Engineer: The target is a Heparinase II/III-like C-terminal domain-containing protein from Caulobacteraceae, possibly just one domain of it: MAIRFHLAPNVRATIARDQRSVLIQGPTTPAWWLRNDAAEVAIEHSVHYEDGLPRQTSQVVLRARAPAGAGARIRWKLAQVPPQA

The starting binder is an antibody Fv: VH: EVQLVQSGAEVKKPGSSVKVSCKASGYTSTDYDMHWVRQAPGQGLEWIGYISDFFDDTKYAQKFQGRVTLTSDKSTSTAYMELSSLRSEDTAVYYCARSTISLGSMDVWGQGTTVTVSS VL: DIQMTQSPSSLSASVGDRVTITCRASEHINIFLSWYQQKPGKVPKLLIYNANSLAEGVPSRFSGSGSGTDFTLTISSLQPEDVATYYCQHIYDRPLTFGQGTRLEIK

The predicted pose of the binder on its target:
């Protein structure tokens, strides 16, 4: 099982080595944290179409390790990074 | 309004155990992780581990693996740290500190609990 | 484990001075670094997260910079109330290790 978060162009994702925290940053504030209990987290290639033209992007992919189709679960939460005071 | 209130100071003998409580108020516990950090007299900060109410998991620094247990009671919004087989080197102030699920940075700290281990 | 090394270990400066404190990680930690202030007899207080983002209520004279392995905390104009020990901490991997601290005093 895989859950895919497709990012808009100019949005960057950075994985902490704990494989649990992913910082998602756009060109403007605020940023987002993606916390999860997936077995594997990866940044993979993706494509976004704008006005019929392809733009290269990224996606965050969360993968479970459980046998296919039975009992697999991935929990995740998006939390906005607090703005500066 | 957000507060972490810890249990009082403890004096313990080597070989015994201590359990420190940390009562949280002013926020939803499943939105945050709870960390435990200690500071020996005149020394720096040392991370012990965390517990997550959302993910139902704990992680410990390897140094404490096998001696520390982190638990929480969601109904009372209270986290607990139990440290066993105490030694004189465990004399320190023990802090609970919350982090946002998004950051891992510890934005609210408890007042600290002094644990003294002496024979 | 990722080691965090702060420099200097202690420092004296005058009110109004620009103060810089550095933190070096033993491995590449991207921007996953926090700075804390601990005043004498007080609990630590978060100053900076994600290398350069000010925590709520932190005066604008504080700033953070860096990525990868080398990070800097800067106080643009030192105030008397800034007497404290400053710690960096990474949040990139377990354990979430702290630097050894930098003690800042007023001349």
């Amino acid at each position: 099982m895989a859950i895919r978060f497709h990012l808009a162009p100019n949005v960057r994702a950075t994985i902490a080595r704990d494989q649990r925290s992913v910082l998602i940053q756009g060109p403007t504030t605020p940023a987002w944290w993606l916390r999860n209990d997936a077995a594997e987290v990866a940044i993979e290639h993706s494509v976004h179409y704008e006005d019929g033209l392809p733009r290269q992007t990224s996606q965050v992919v969360l993968r479970a390790r459980a046998p296919a189709g039975a009992g697999a679960r991935i929990r995740w939460k998006l939390a906005q990074v607090p703005p500066q005071a | 309004e957000v507060q972490l209130v810890q249990s009082g100071a403890e004096v313990k003998k080597p070989g015994s155990s201590v359990k420190v409580s940390c009562k949280a108020s002013g926020y939803t516990s499943t939105d945050y992780d709870m960390h435990w950090v200690r500071q020996a007299p005149g020394q720096g900060l040392e991370w012990i581990g965390y517990i997550s109410d959302f993910f139902d998991d704990t992680k410990y620094a390897q140094k404490f693996q096998g001696r520390v247990t982190l638990t929480s009671d969601k109904s009372t919004s209270t986290a607990y740290m139990e440290l066993s087989s105490l030694r004189s080197e465990d004399t320190a102030v023990y802090y609970c500190a919350r982090s946002t699920i998004s950051l891992g940075s510890m934005d609210v700290w408890g007042q600290g609990t002094t644990v003294t281990v002496s024979s | 484990d990722i080691q965090m090394t702060q420099s200097p270990s202690s420092l004296s400066a005058s009110v109004g001075d620009r103060v810089t404190i550095t933190c070096r990680a033993s491995e590449h930690i991207n921007i996953f670094l926090s700075w804390y202030q601990q005043k004498p007899g007080k609990v630590p207080k978060l100053l900076i997260y994600n290398a350069n983002s000010l925590a709520e209520g932190v005066p604008s004279r504080f700033s953070g910079s860096g990525s990868g392995t080398d990070f800097t905390l800067t106080i643009s104009s030192l105030q008397p109330e800034d007497v404290a020990t400053y710690y960096c901490q990474h949040i990139y991997d377990r354990p979430l290790t702290f630097g050894q601290g930098t003690r800042l005093e007023i001349k």

How does it sit?

Analyst: The structures are models, so every binding effect drawn from them is a prediction, not a measurement. H: and L: mark the binder's heavy and light chains, each numbered sequentially; target residues have no prefix.

Acidic side chains meet a basic surface: H:Asp31 pairs with Lys77, H:Asp33 with Arg35, H:Asp56 with Arg75, H:Asp57 with Arg20, and L:Glu27 and L:Asp93 with Arg17. H:Phe54 and H:Phe55 pack around the Arg75 region, CDR-H3 lies across Trp33 and Arg35, and CDR-L1 covers Leu23.

Engineer: What does H:Phe55Tyr with L:Tyr49Phe do?

Analyst: Computed binding stays about level, so the start remains the working design. In CDR-H2, H:Tyr55 gives up Arg35 and Arg75, meets Arg20 and hydrogen-bonds to the Asn36 backbone. Framework residue L:Phe49 keeps Val81 and adds Pro82. The pose shifts, and new packing may offset lost salt bridges to Arg75 and Arg17.

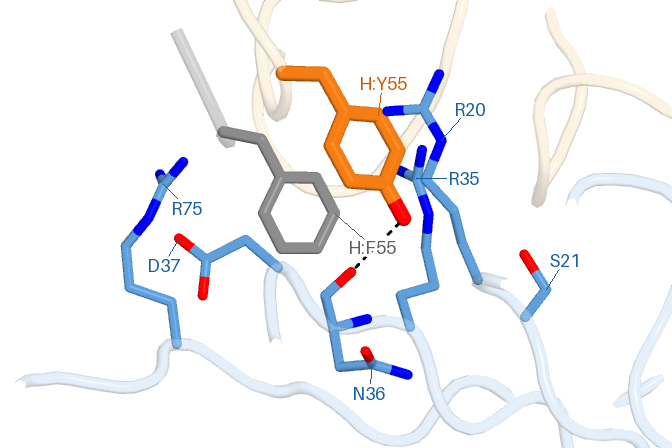
H:Phe55Tyr near Arg20, Asn36 and Arg75, with the old side chain gray, the new one orange and target residues blue. Here and below, any dashes link polar atoms that lie close in one sampled model; the text counts only contacts that most of the models share.

Engineer: And H:Asp33Trp with H:Asp56Tyr?

Analyst: That variant underperforms in silico and cannot be placed reliably. Neutral rings replace the carboxylates paired with Arg35 and Arg75. Lost charge pairing is a plausible cause, but neither substitution can be blamed alone.

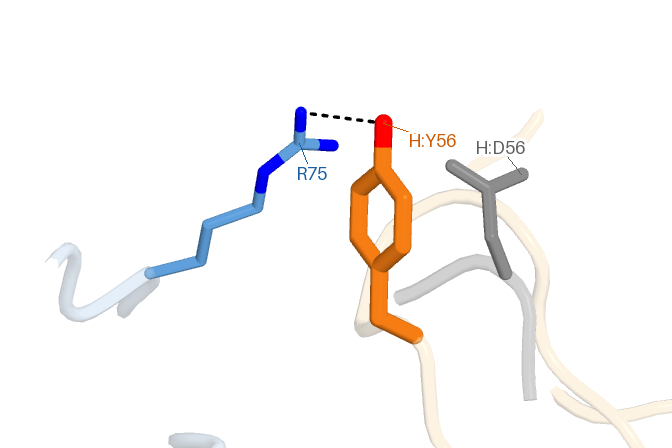
H:Asp56Tyr beside Arg75.

Engineer: What about H:Phe55Tyr by itself?

Analyst: The modelled interface is about as good as before. The added hydroxyl again comes with a trade of Arg35 and Arg75 for Arg20 and an Asn36 backbone bond, while H:Asp56 loses its salt bridge. Phenylalanine stays.

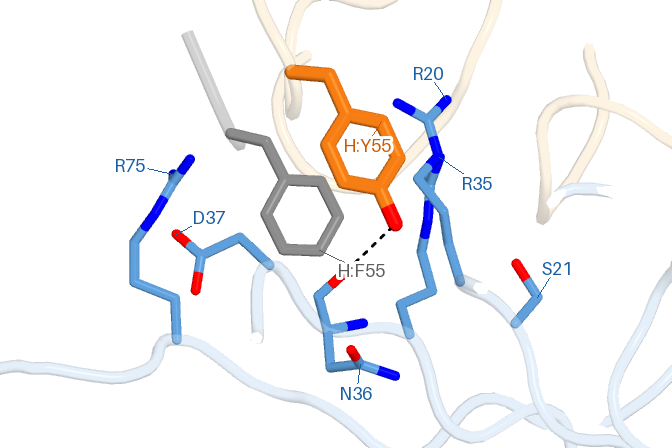
H:Phe55Tyr among Arg20, Arg35, Asn36, Asp37 and Arg75.

Engineer: How does L:Tyr49Ser fare?

Analyst: Predicted binding hardly moves, and tyrosine is retained. Its ring rests on Val81, which serine only grazes. With phenylalanine also tolerated earlier, this position seems undemanding.

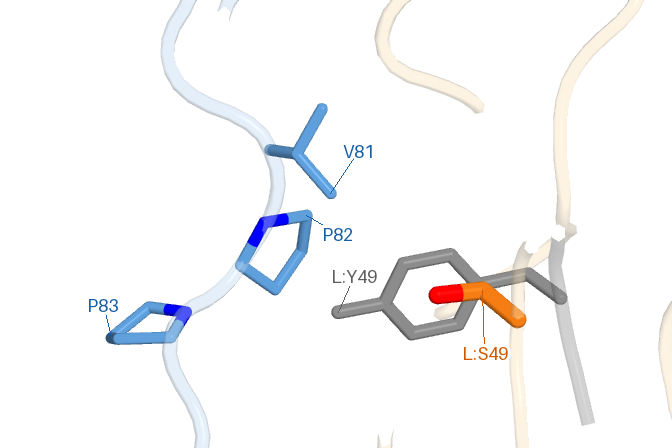
L:Tyr49Ser beside Val81, Pro82 and Pro83.

Engineer: And H:Phe54Arg?

Analyst: Computed binding goes down. The phenylalanine lies against Trp76 and Lys77, with a backbone hydrogen bond to Arg75. The variant's pose is uncertain, but arginine probably sacrifices aromatic packing while bringing positive charge to a positive patch.

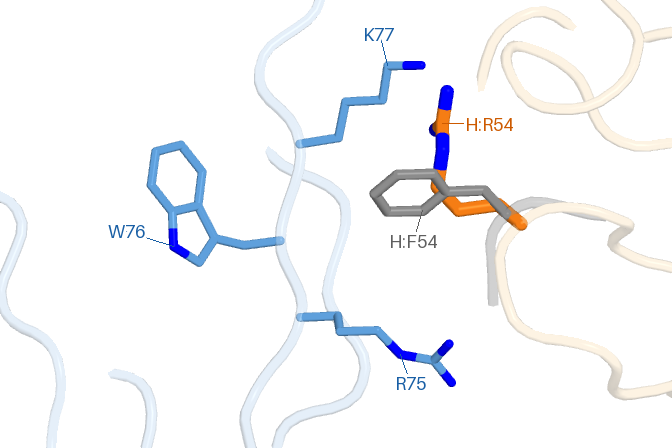
H:Phe54Arg laid onto the earlier pose, near Arg75, Trp76 and Lys77.

Engineer: What happens with H:Ser102Ala?

Analyst: The modelled interface improves, making this the working design. The CDR-H3 serine has packing and a backbone hydrogen bond with Trp33, whereas alanine merely brushes Arg35. Elsewhere, L:Asn50 gains Leu23 and L:Arg94 nears the like-charged Arg20. These contacts do not readily explain the gain.

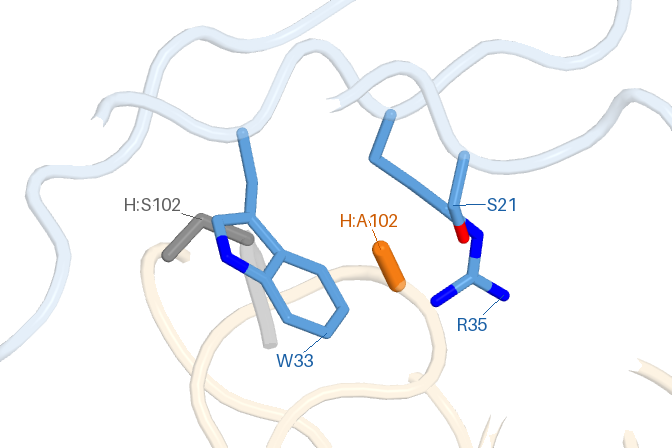
H:Ser102Ala near Ser21, Trp33 and Arg35, with the old binder laid onto the new pose.

Engineer: What about H:Thr30Ser plus H:Tyr50Phe?

Analyst: Computed binding is essentially unchanged, so neither is kept. H:Ser30 turns a marginal Lys77 contact into a backbone hydrogen bond, while the ring at H:50 goes from skimming Arg20 to skimming Arg35.

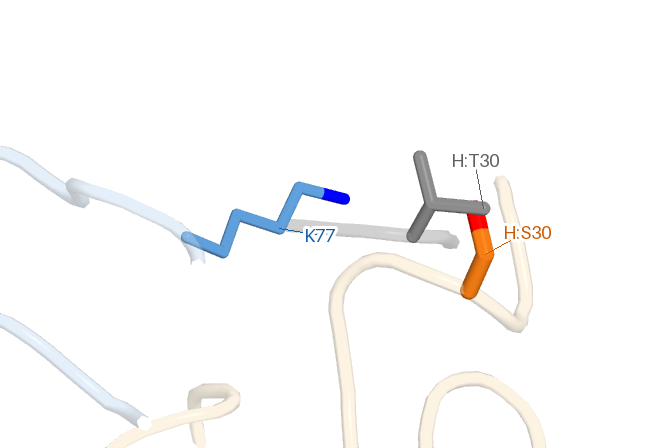
H:Thr30Ser beside Lys77.

Engineer: And L:Tyr92Lys?

Analyst: It is a poorer predicted binder. This CDR-L3 residue keeps its backbone bond to Arg17 and adds one to Asp18, but loses its packing against Ala16 and Arg17. That suggests the ring matters, and lysine's charge may also sit badly near Arg17.

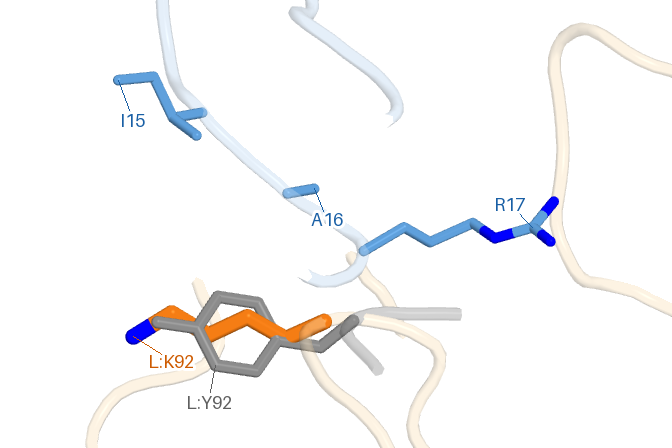
L:Tyr92Lys beside Ile15, Ala16 and Arg17.

Engineer: How about L:Phe32Leu with L:Tyr92Arg?

Analyst: The modelled interaction gets weaker, and no dependable pose emerges. The pair removes the CDR-L1 ring covering Thr14, Ile15, Ala16 and Leu23, and again replaces the ring beside Arg17 with a cation. Either could contribute.

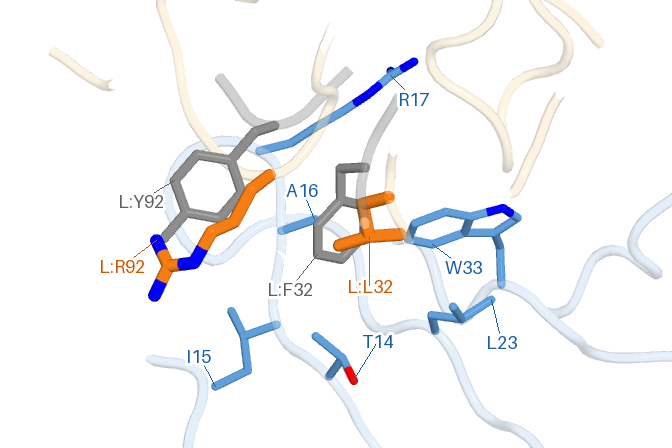
L:Phe32Leu and L:Tyr92Arg near Thr14, Ala16, Arg17 and Leu23.

Engineer: What does H:Phe55Leu do?

Analyst: Computed binding goes down sharply. Phenylalanine spans Arg35, Asn36, Asp37 and Arg75; the leucine variant has no trustworthy placement. Since tyrosine is tolerated, the site seems to need a broad, flat ring, a shape that suits arginine neighbours, beyond simple hydrophobicity.

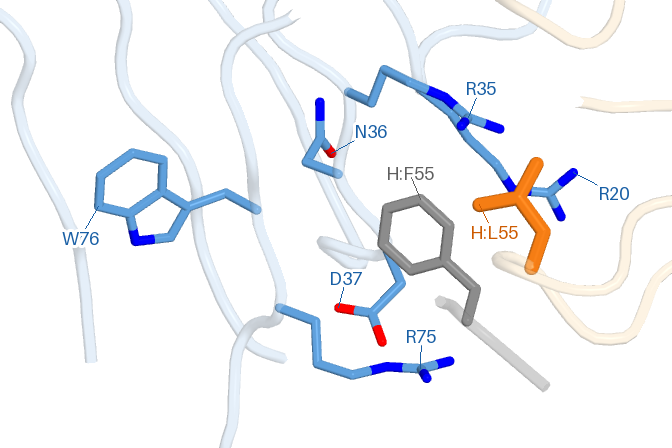
H:Phe55Leu among Arg35, Asn36, Asp37 and Arg75.

Engineer: And H:Tyr32Leu?

Analyst: This variant outperforms the working design by a wide margin in silico and replaces it. The CDR-H1 tyrosine contacts Pro83, whereas leucine lies against Arg35. H:Tyr50 gains a hydrogen bond to Arg20, and H:Ile101 gains Ala79 packing and a backbone bond to Arg35. H:Asp31 and H:Asp33 lose their salt bridges, so the smaller residue may allow a fit that outweighs them.

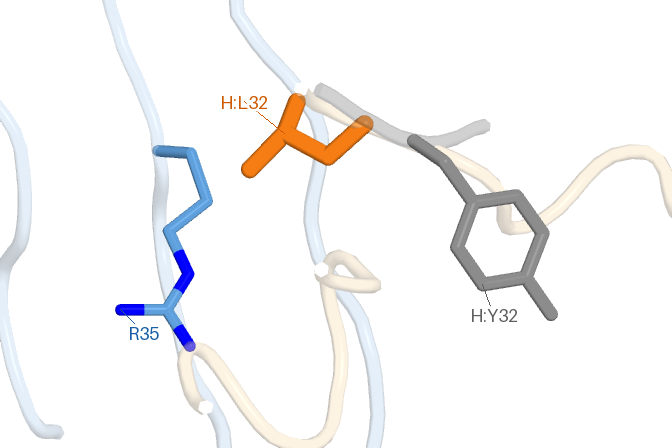
H:Tyr32Leu beside Arg35, with the old binder laid onto the new pose.

Engineer: What comes of L:Ile91Trp?

Analyst: The modelled interface deteriorates badly. Isoleucine in CDR-L3 scarcely reaches Ala16. Tryptophan meets Trp33, but the pose shifts, H:Ile101 leaves Arg35 and H:Tyr50 loses its Arg20 bond. The extra bulk probably pushes the heavy chain out of position.

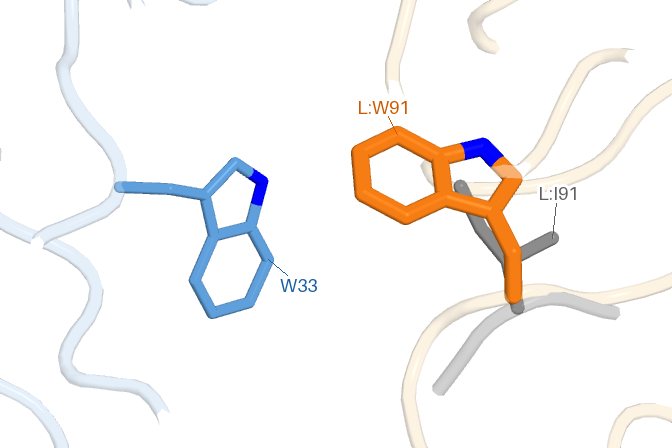
L:Ile91Trp beside Trp33, with the old binder laid onto the new pose.

Engineer: And H:Asp57Glu?

Analyst: It underperforms in silico. Both acids form a salt bridge with Arg20, so the contacts leave this unexplained. The longer, more flexible side chain may cost more to hold still.

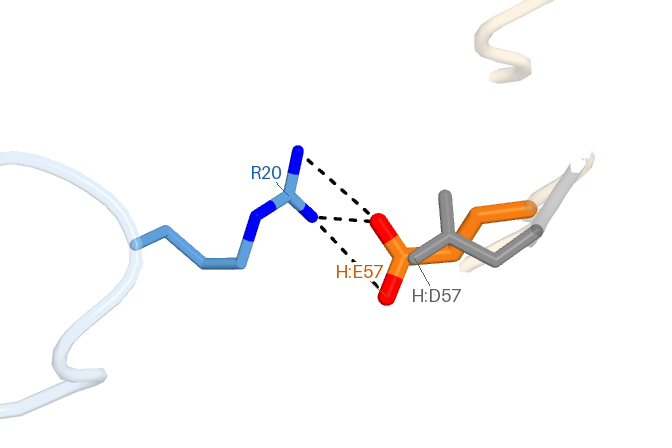
H:Asp57Glu beside Arg20.

Engineer: How does L:Arg94Asp fare?

Analyst: The modelled interaction gets weaker. Arginine in CDR-L3 lies against Asp18 and pairs with its charge; aspartate pairs with Arg17 instead. Meanwhile H:Phe54 loses Trp76 and H:Phe55 loses Arg20. Even on a basic surface, matching the local acid appears preferable here.

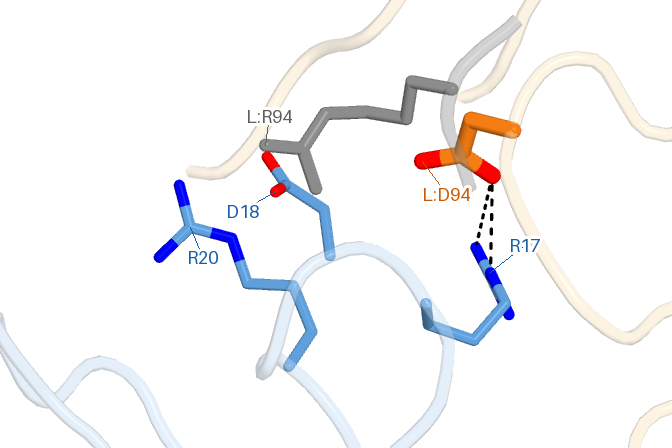
L:Arg94Asp near Arg17, Asp18 and Arg20.

Engineer: What about H:Ile101Asn?

Analyst: It is a much poorer predicted binder. Isoleucine in CDR-H3 nestles against Arg35, Lys77 and Ala79, with a backbone bond to Arg35. The polar asparagine contacts Trp33 instead, and H:Tyr50 and H:Phe55 lose contacts with Arg20. Vacating the Arg35 site in this design is the likely cost.

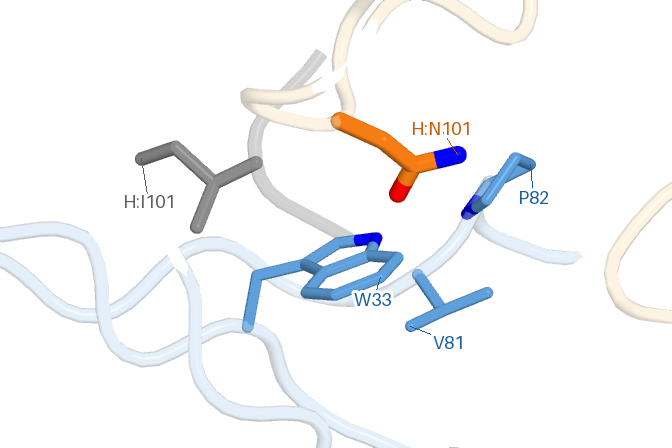
H:Ile101Asn near Trp33, Val81 and Pro82, with the old binder laid onto the new pose.

Engineer: And H:Gly104Asn with L:Asn30His?

Analyst: Computed binding goes up, and both join the working design. Glycine hardly reaches Arg35, while the amide of H:Asn104 offers hydrogen-bonding groups: the residue bonds to Ser21 and Arg35 and rests on Trp33. L:His30 keeps the Thr14 contact, and the H:Asp33 salt bridge returns. The contacts change more at H:104, but neither substitution is isolated.

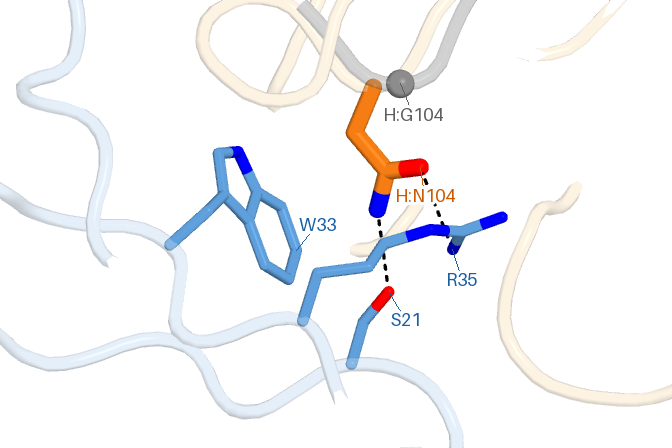
H:Gly104Asn among Ser21, Trp33 and Arg35.

Engineer: What does H:Ile101Asn do in this background?

Analyst: Predicted binding holds about steady, and isoleucine stays. Asparagine now remains against Arg35 and Lys77, giving up Ala79, and hydrogen-bonds to Arg35 as H:Asn104 loses that bond. The preceding pair may help hold the loop in place, so a substitution's cost can depend on its surroundings.

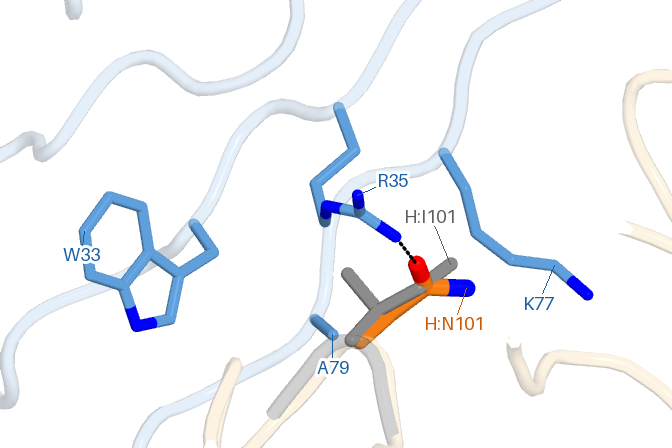
H:Ile101Asn near Trp33, Arg35, Lys77 and Ala79.

Engineer: Which design comes out best overall?

Analyst: The one carrying H:Tyr32Leu, H:Ser102Ala, H:Gly104Asn and L:Asn30His. It is a far better predicted binder than the start, with a confidently modelled interface: VH: EVQLVQSGAEVKKPGSSVKVSCKASGYTSTDLDMHWVRQAPGQGLEWIGYISDFFDDTKYAQKFQGRVTLTSDKSTSTAYMELSSLRSEDTAVYYCARSTIALNSMDVWGQGTTVTVSS VL: DIQMTQSPSSLSASVGDRVTITCRASEHIHIFLSWYQQKPGKVPKLLIYNANSLAEGVPSRFSGSGSGTDFTLTISSLQPEDVATYYCQHIYDRPLTFGQGTRLEIK

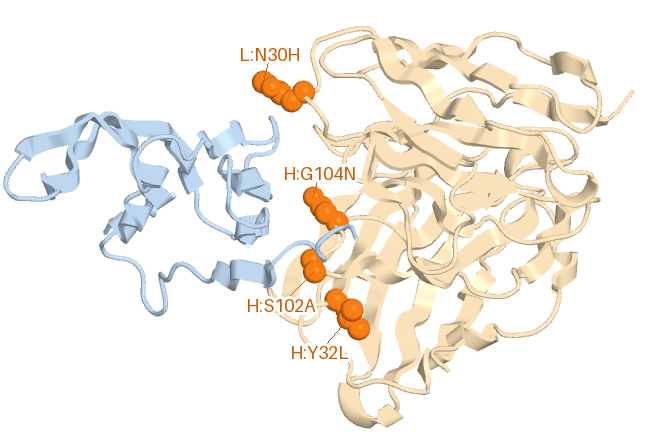
The whole final complex, with the target pale blue, the binder pale orange and side chains that differ from the start as orange spheres.

Engineer: What does this target want from a binder?

Analyst: The predictions favor aromatic rings at H:54 against Trp76 and Lys77, at H:55 among Arg20, Arg35 and Arg75, and at L:92 against Ala16 and Arg17. L:Phe32 also covers Thr14, Ala16 and Trp33, though its separate contribution is unknown.

They favor locally matched charges: aspartates at H:31, H:33, H:56 and H:57, acids facing Arg17, and arginine at L:94 facing Asp18. Individual salt bridges can apparently be traded for fit.

Around Trp33 and Arg35, they favor leucine at H:32, alanine at H:102, and asparagine at H:104, the last accompanied by L:His30 over at Thr14. H:101 needs to stay against Arg35 and Lys77, which isoleucine does in both backgrounds and asparagine in only one.

They argue against replacing the key rings with cations or leucine, placing tryptophan at L:91, lengthening H:Asp57 and reversing the charge of L:Arg94.